# Reading changes in a minibinder

The target is a VRR-NUC domain-containing protein from uncultured Paraglaciecola sp.

Target sequence: MLTEAQEQKAVAQYLDYTGLLWCHVPNGGKRNKIIAANLKREGAKAGVPDILIFEPVHKFVGTAIELKIQKGGRLSEPQKEWLQALQDRNWCTRVCNGADYAIQVIKELYGV

Starting binder: MSFAAKGFRKRSKEQRKKAIKAMKAAFELLKERAGEASSEEDREQLEAIVEAFEEKLEAFEKAS

Structure prediction before any mutation:
Amino acid sequence: MLTEAQEQKAVAQYLDYTGLLWCHVPNGGKRNKIIAANLKREGAKAGVPDILIFEPVHKFVGTAIELKIQKGGRLSEPQKEWLQALQDRNWCTRVCNGADYAIQVIKELYGV
Amino acid sequence: MSFAAKGFRKRSKEQRKKAIKAMKAAFELLKERAGEASSEEDREQLEAIVEAFEEKLEAFEKAS
């Protein structure tokens, strides 16, 4: 079973291979590790999707991917709001369970 | 924030312009959400992302 970091790395390696212009959006991490120990329940989550691809596809200006590492994971309210805001601005949005599925989605969208 | 743009120089001028446009749209949304954040922790996280994104967007824009 891969960790979230390992899943993200797999998708990043694939995207680098494709030559698509993309970025990984950091969600938490080192910023508040000391204070976050008291909140341990995943304190602040801004909900920004993990991966942004800055390449048009079909009628969309770009693609946002939320990467989940567990089956049955639910979107938080901030995550739902971010996906809706991007959809309203003509972005393709996808929620992907695991790196293999995310890679399949990218292949199908971009023909890579 | 990590920008993987290794293939960006291979793109046509029009593809680069479209990519920069998409980056600008994402940047404006990040700024809007930072200004609307309900918690200080969310706002700080979003502002840090906005600052990192702004530097990269400016660099890409000048290279286009």

Nothing here is measured in a lab: every structure and outcome is a computed prediction.

## Glutamate 44 to asparagine

Q: The binder's Glu44, in helix 3, has no lasting target contact. How does this change affect the bound state?

A: It is predicted to be essentially unaltered. Asn44 finds no partner either, and the starting design remains the baseline.

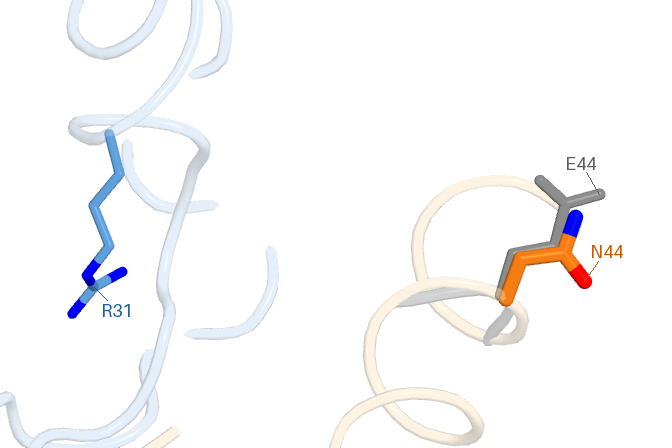
Glutamate 44 to asparagine near target Arg31, with the old side chain gray, the new one orange and target residues blue. Only one of the repeated predictions is pictured each time, with dashes for its possible hydrogen bonds; the text goes by what most predictions agree on, which may be fewer bonds.

## Lysine 18 to valine, glutamate 41 to phenylalanine, leucine 46 to tryptophan

Q: Binder Lys18 rests on target Pro56, Leu46 rests on target Ala46, and Glu41 is free. Are these changes likely to hurt?

A: Yes, they likely do. The mutant has no reliable placement. Tryptophan may crowd the site, but the three effects cannot be separated.

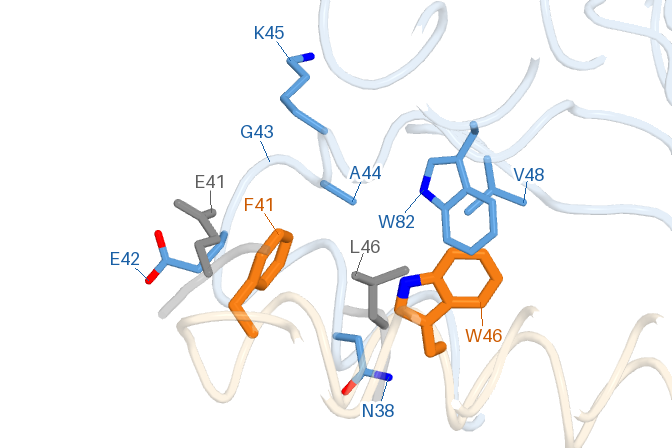
Glutamate 41 to phenylalanine and leucine 46 to tryptophan, with target Asn38, Lys45, Val48 and Trp82.

## Glutamate 44 to glutamine

Q: This removes the charge from the binder's unpartnered Glu44. Beneficial, detrimental or neutral?

A: Neutral, by prediction. Gln44 also stays clear of the target, so the charge seems dispensable.

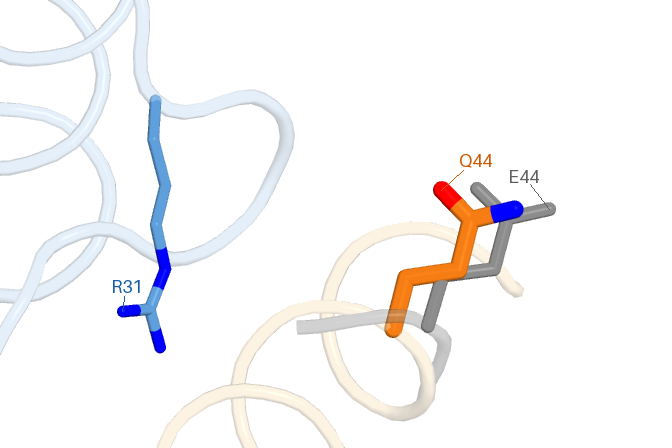
Glutamate 44 to glutamine near target Arg31.

## Serine 2 to leucine, arginine 11 to asparagine

Q: Binder Ser2 hydrogen-bonds to target His24, backbone to backbone. Arg11, in a loop, bonds to the target's Gly19 backbone and forms a salt bridge with its Glu55. Any binding benefit?

A: None; the pair is a predicted liability, and its placement is uncertain. Short, uncharged asparagine cannot replace that salt bridge, though Leu2 may share the blame.

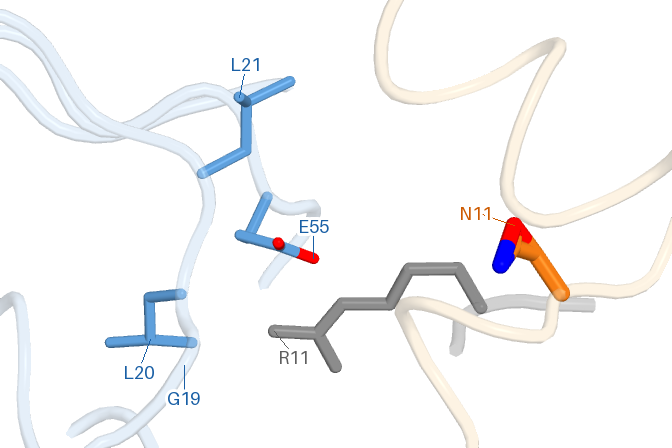
Arginine 11 to asparagine, overlaid on the earlier pose, with target Gly19, Leu21 and Glu55.

## Phenylalanine 3 to arginine, leucine 29 to glutamine, leucine 30 to alanine

Q: Binder Phe3 touches target Cys23 and Phe54. In helix 2, Leu29 meets target Trp82, Ala85, Leu86 and Arg89, while Leu30 meets Val48 and Trp82. What happens to the bound state?

A: It is strongly destabilised in the prediction, with no dependable pose. Polar or small replacements probably give up too much hydrophobic burial.

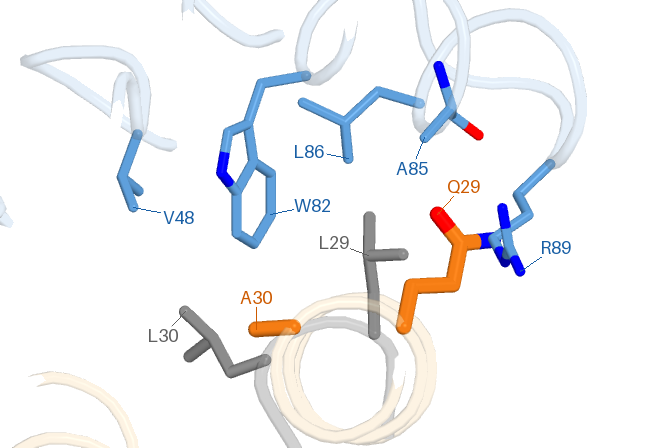
Leucine 29 to glutamine and leucine 30 to alanine, overlaid on the earlier pose, with target Val48, Trp82 and Leu86.

## Glutamate 41 to histidine, phenylalanine 53 to methionine

Q: Binder Glu41 has no steady partner, and Phe53 lies against target Cys23 and Phe54. Will the interaction suffer?

A: No, it probably stays the same, so the baseline stands. The binder shifts, His41 reaches target Asn38 and Leu39, and Met53 keeps the old contacts, plausibly because it too is hydrophobic.

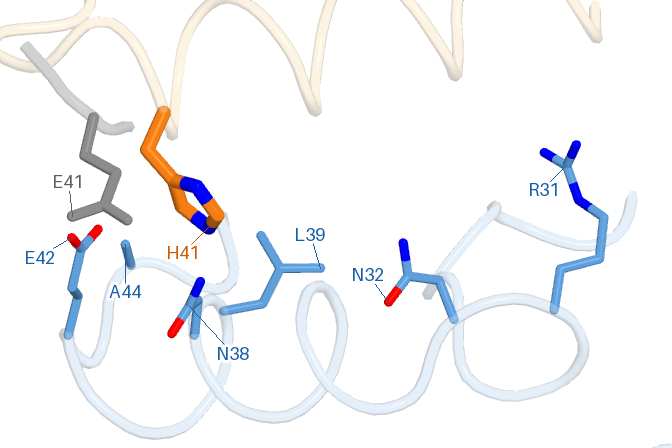
Glutamate 41 to histidine, with target Asn38, Leu39 and Glu42.

## Arginine 33 to alanine

Q: Binder Arg33 leans on target Trp82. Which label fits: beneficial, detrimental or neutral?

A: Neutral is the prediction. Ala33 still touches Trp82 in a shifted pose, suggesting that the long charged side chain adds little.

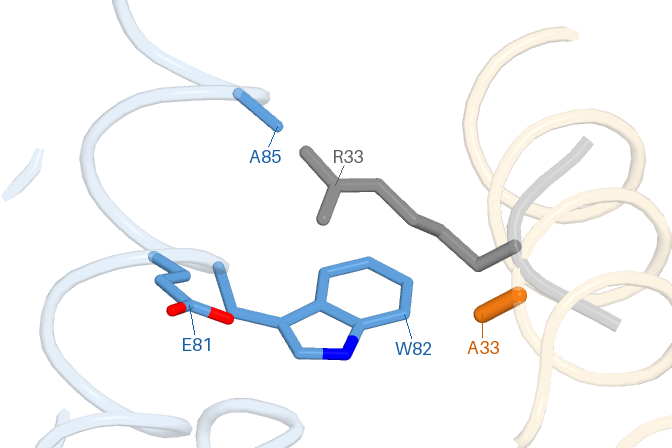
Arginine 33 to alanine, with target Glu81, Trp82 and Ala85.

## Glutamate 44 to aspartate

Q: Is there any benefit from shortening the binder's free Glu44?

A: No predicted benefit, no harm. Asp44 likewise makes no steady contact.

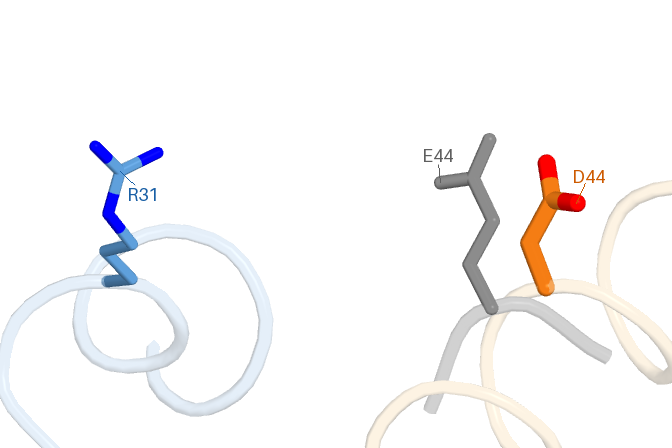
Glutamate 44 to aspartate near target Arg31.

## Leucine 30 to lysine, glutamate 32 to arginine, leucine 46 to lysine

Q: Binder Leu30 covers target Val48 and Trp82, Glu32 pairs with target Arg89, and Leu46 touches target Ala46. How does the bound state respond?

A: It is predicted to be greatly destabilised, and no pose is trustworthy. Charges on hydrophobic surfaces and an arginine facing Arg89 are all plausible causes.

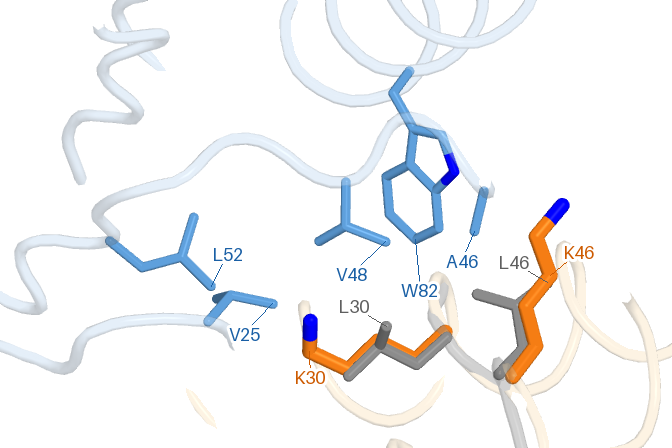
Leucines 30 and 46 to lysine, overlaid on the earlier pose, with target Ala46, Val48 and Trp82.

## Alanine 22 to histidine

Q: Binder Ala22, in helix 2, sits against target Phe54. Is this change likely to hurt?

A: Yes, it likely does, leaving the binder's position uncertain. A rigid, polar ring may fit poorly here.

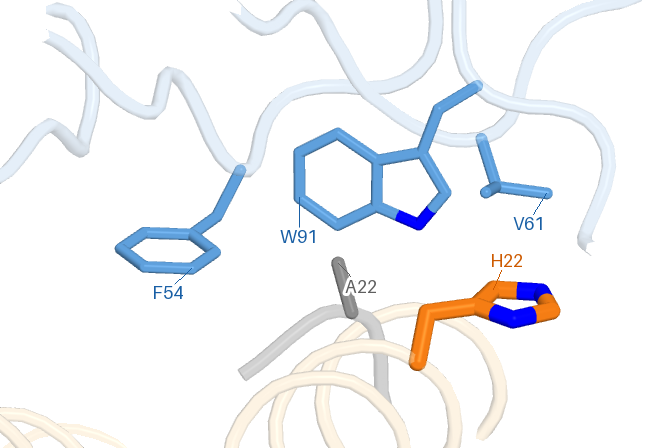
Alanine 22 to histidine, with target Phe54, Val61 and Trp91.

## Alanine 4 to glutamine, arginine 33 to phenylalanine, glutamate 36 to lysine

Q: Binder Ala4 touches target Trp22 and shares a backbone hydrogen bond with it. Arg33 touches target Trp82, and Glu36 is unpartnered. Beneficial, detrimental or neutral?

A: Beneficial, by prediction, and this mutant becomes the baseline. Gln4 keeps its contacts and adds target Asp16. Phe33 spreads across target Glu81, Trp82 and Ala85, and Lys36 forms a salt bridge with Glu81. Broader packing and complementary charge may both help.

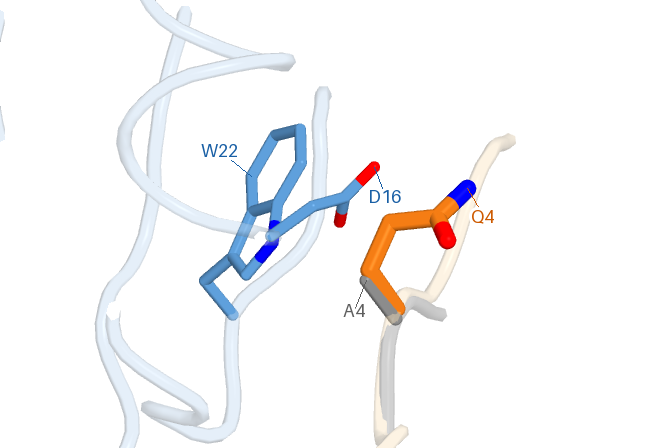
Alanine 4 to glutamine, with target Asp16 and Trp22.

## Aspartate 42 to valine, phenylalanine 53 to histidine

Q: In this baseline, binder Asp42 touches target Lys45, and Phe53 touches target Phe54. Any binding benefit?

A: None; a large loss is predicted. The binder shifts, Val42 meets target Ala44 and Ala46, and His53 trades Phe54 for Cys23. Since methionine was tolerated at 53, histidine's polarity is suspect, though Val42 may contribute.

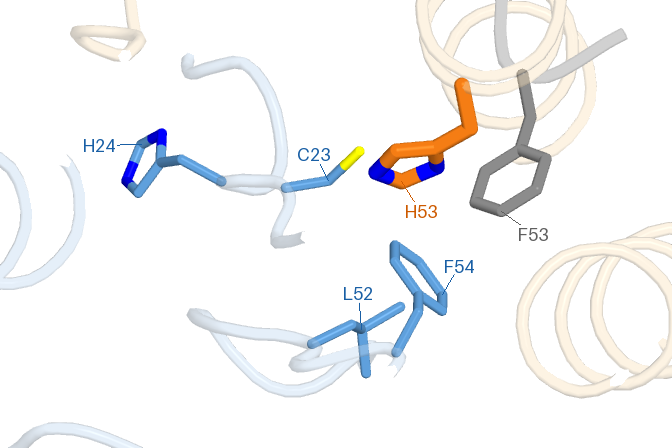
Phenylalanine 53 to histidine, with target Cys23, Leu52 and Phe54.

## Arginine 11 to tryptophan, aspartate 42 to serine, phenylalanine 53 to histidine

Q: Binder Arg11 holds target Gly19 and Glu55, while Asp42 and Phe53 touch target Lys45 and Phe54 respectively. What becomes of the bound state?

A: It is sharply destabilised in the prediction, with no convincing placement. Losing the salt bridge and the hydrophobic ring at 53 could both matter, but no change is isolated.

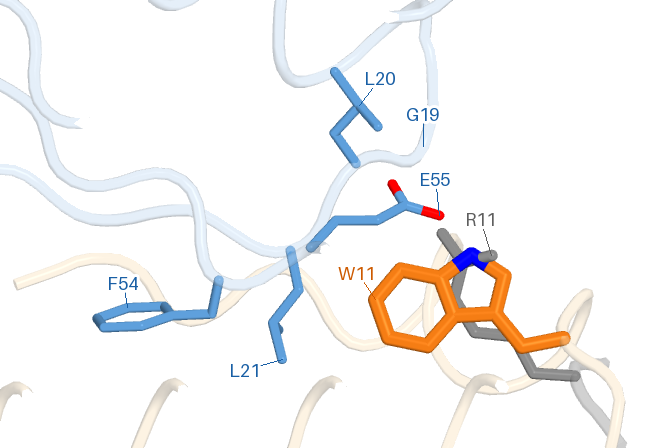
Arginine 11 to tryptophan, with target Gly19, Leu21 and Glu55.

## Alanine 26 to isoleucine

Q: Binder Ala26, in helix 2, touches target Trp91. Would isoleucine hurt the interaction?

A: No, it should actually help, and it joins the baseline. Ile26 reaches target Leu52 and Phe54 as well as Trp91, probably filling hydrophobic space that alanine leaves empty. The gain comes despite losing the binder's Lys36 salt bridge.

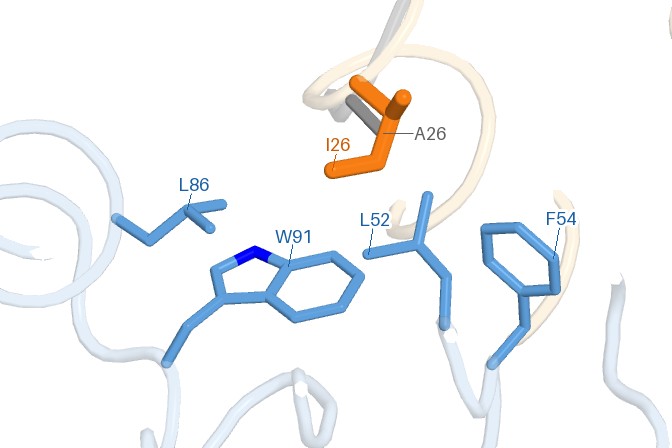
Alanine 26 to isoleucine, with target Leu52, Phe54 and Trp91.

## Phenylalanine 33 to tryptophan

Q: Binder Phe33 lies across target Glu81, Trp82 and Ala85. Is the larger ring beneficial, detrimental or neutral?

A: Detrimental, by prediction, so Phe33 stays. Trp33 touches the same residues, while binder Ala22 loses target Phe54. The bulk may disturb how helix 2 sits, but the contacts do not settle it.

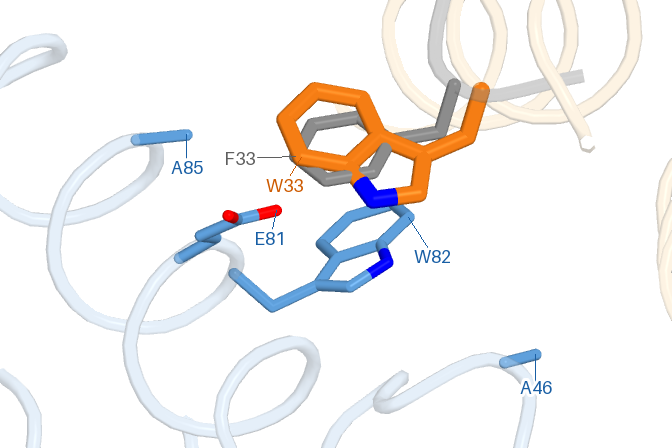
Phenylalanine 33 to tryptophan, with target Glu81, Trp82 and Ala85.

## Glycine 7 to arginine

Q: Binder Gly7, in helix 1, has no stable contact. Any benefit from arginine?

A: No predicted benefit or harm, and Gly7 stays. Arg7 bonds to the target's Asp16 backbone and touches Gly19, but the pose shifts and binder Ser2 and Phe3 let go. Gains and losses may cancel.

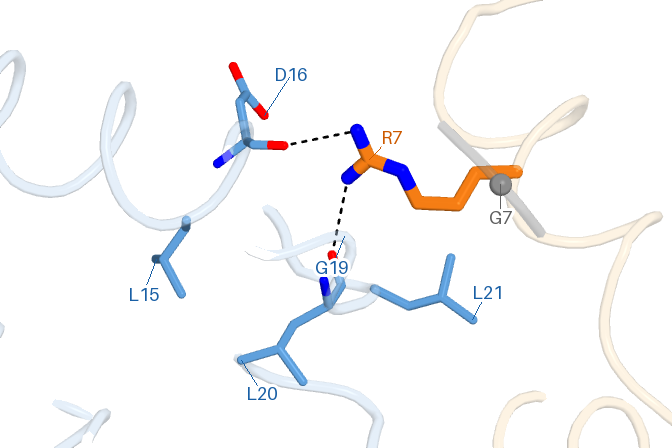
Glycine 7 to arginine, with the old binder overlaid on the new pose, beside target Asp16 and Gly19.

## Glutamate 44 to aspartate

Q: Binder Glu44 is still unpartnered in the present baseline. How does aspartate affect the bound state now?

A: It is predicted to be about the same. Asp44 only grazes target Arg31, apparently too lightly to matter, and is not kept.

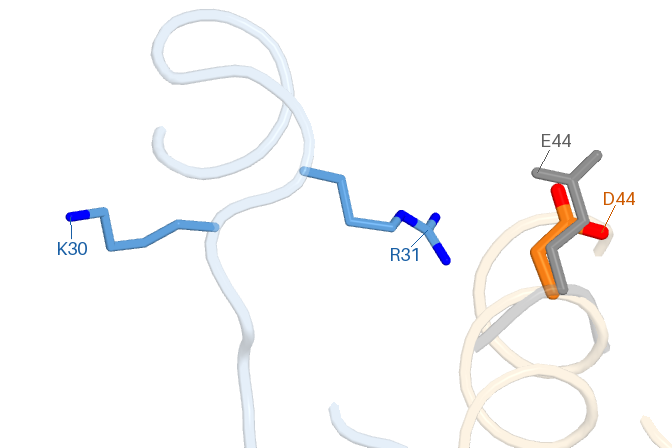
Glutamate 44 to aspartate, with target Lys30 and Arg31.

## Glycine 7 to arginine, alanine 22 to lysine, lysine 56 to phenylalanine

Q: Binder Gly7 and Lys56 lack steady contacts, and Ala22 touches target Phe54 and Trp91. Are these changes likely to hurt?

A: No, they should help, and all three enter the baseline. In a shifted pose, Arg7 again bonds to the target's Asp16 backbone, and binder Ser2 and Phe3 again let go. Lys22 lies along target Phe54 and Val61 and bonds to the Val61 backbone, perhaps flexing where histidine cannot. Phe56 covers target Cys23, Asn27 and Phe54. Arg7 alone is neutral, so the gain probably needs one or both of the others.

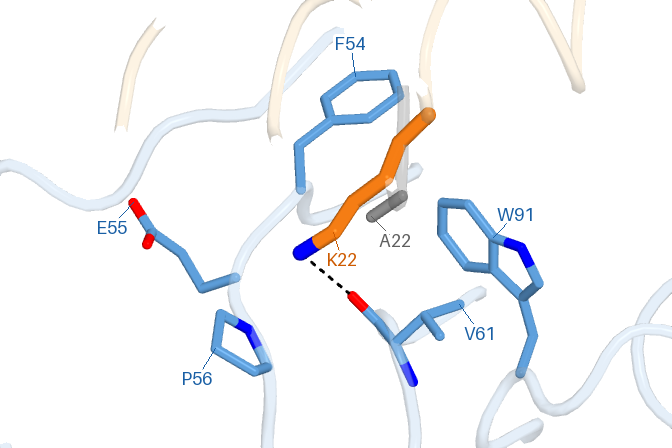
Alanine 22 to lysine, with target Phe54, Val61 and Trp91.

## Alanine 52 to aspartate, glutamate 55 to arginine

Q: In helix 3, binder Ala52 brushes target Asn27, Arg31 and Leu39, and binder Glu55 forms a salt bridge with Arg31. Beneficial, detrimental or neutral?

A: Beneficial, by prediction, and both are kept. Asp52 nestles against the target loop at Pro26, hydrogen-bonding to the Asn27 backbone and to Asn32. Arg55 puts a like charge near Arg31, so the new bonds plausibly outweigh that cost, though neither change is tested alone.

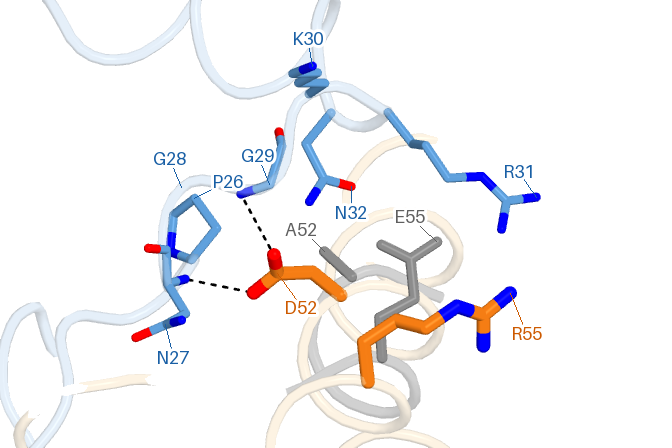
Alanine 52 to aspartate and glutamate 55 to arginine, with target Pro26, Asn27, Arg31 and Asn32.

## What the target wants

This last mutant is the best overall, with a confidently modelled interface and far better predicted binding than the start.

Final binder: MSFQAKRFRKRSKEQRKKAIKKMKAIFELLKEFAGKASSEEDREQLEAIVEDFERFLEAFEKAS

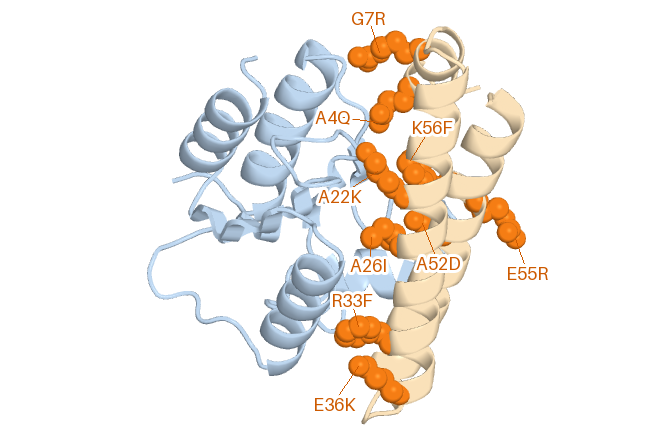
The final complex, with the target pale blue, the binder pale orange and the changed side chains as orange spheres.

The predictions favor a hydrophobic core of contacts. Binder Ile26 fills the space by target Leu52 and Trp91, and Leu29, Leu30 and Phe33 gather around target Trp82. Binder Phe53 and Phe56 cover target Phe54, with methionine apparently acceptable at 53.

Around this core, they favor matched polar groups: binder Arg11, Glu32 and Lys36 opposite target Glu55, Arg89 and Glu81 respectively, the last pair re-formed in the final model. Binder Gln4, Arg7, Lys22 and Asp52 bond to the target's backbone. Most of this support comes from combined changes; only Ile26 gives a predicted gain alone.

The predictions disfavor histidine at binder position 22 and tryptophan at 33. Less directly, they argue against replacing Arg11 or putting polar side chains at 29, 30, 46 or 53. Position 44 appears indifferent among the polar residues tried.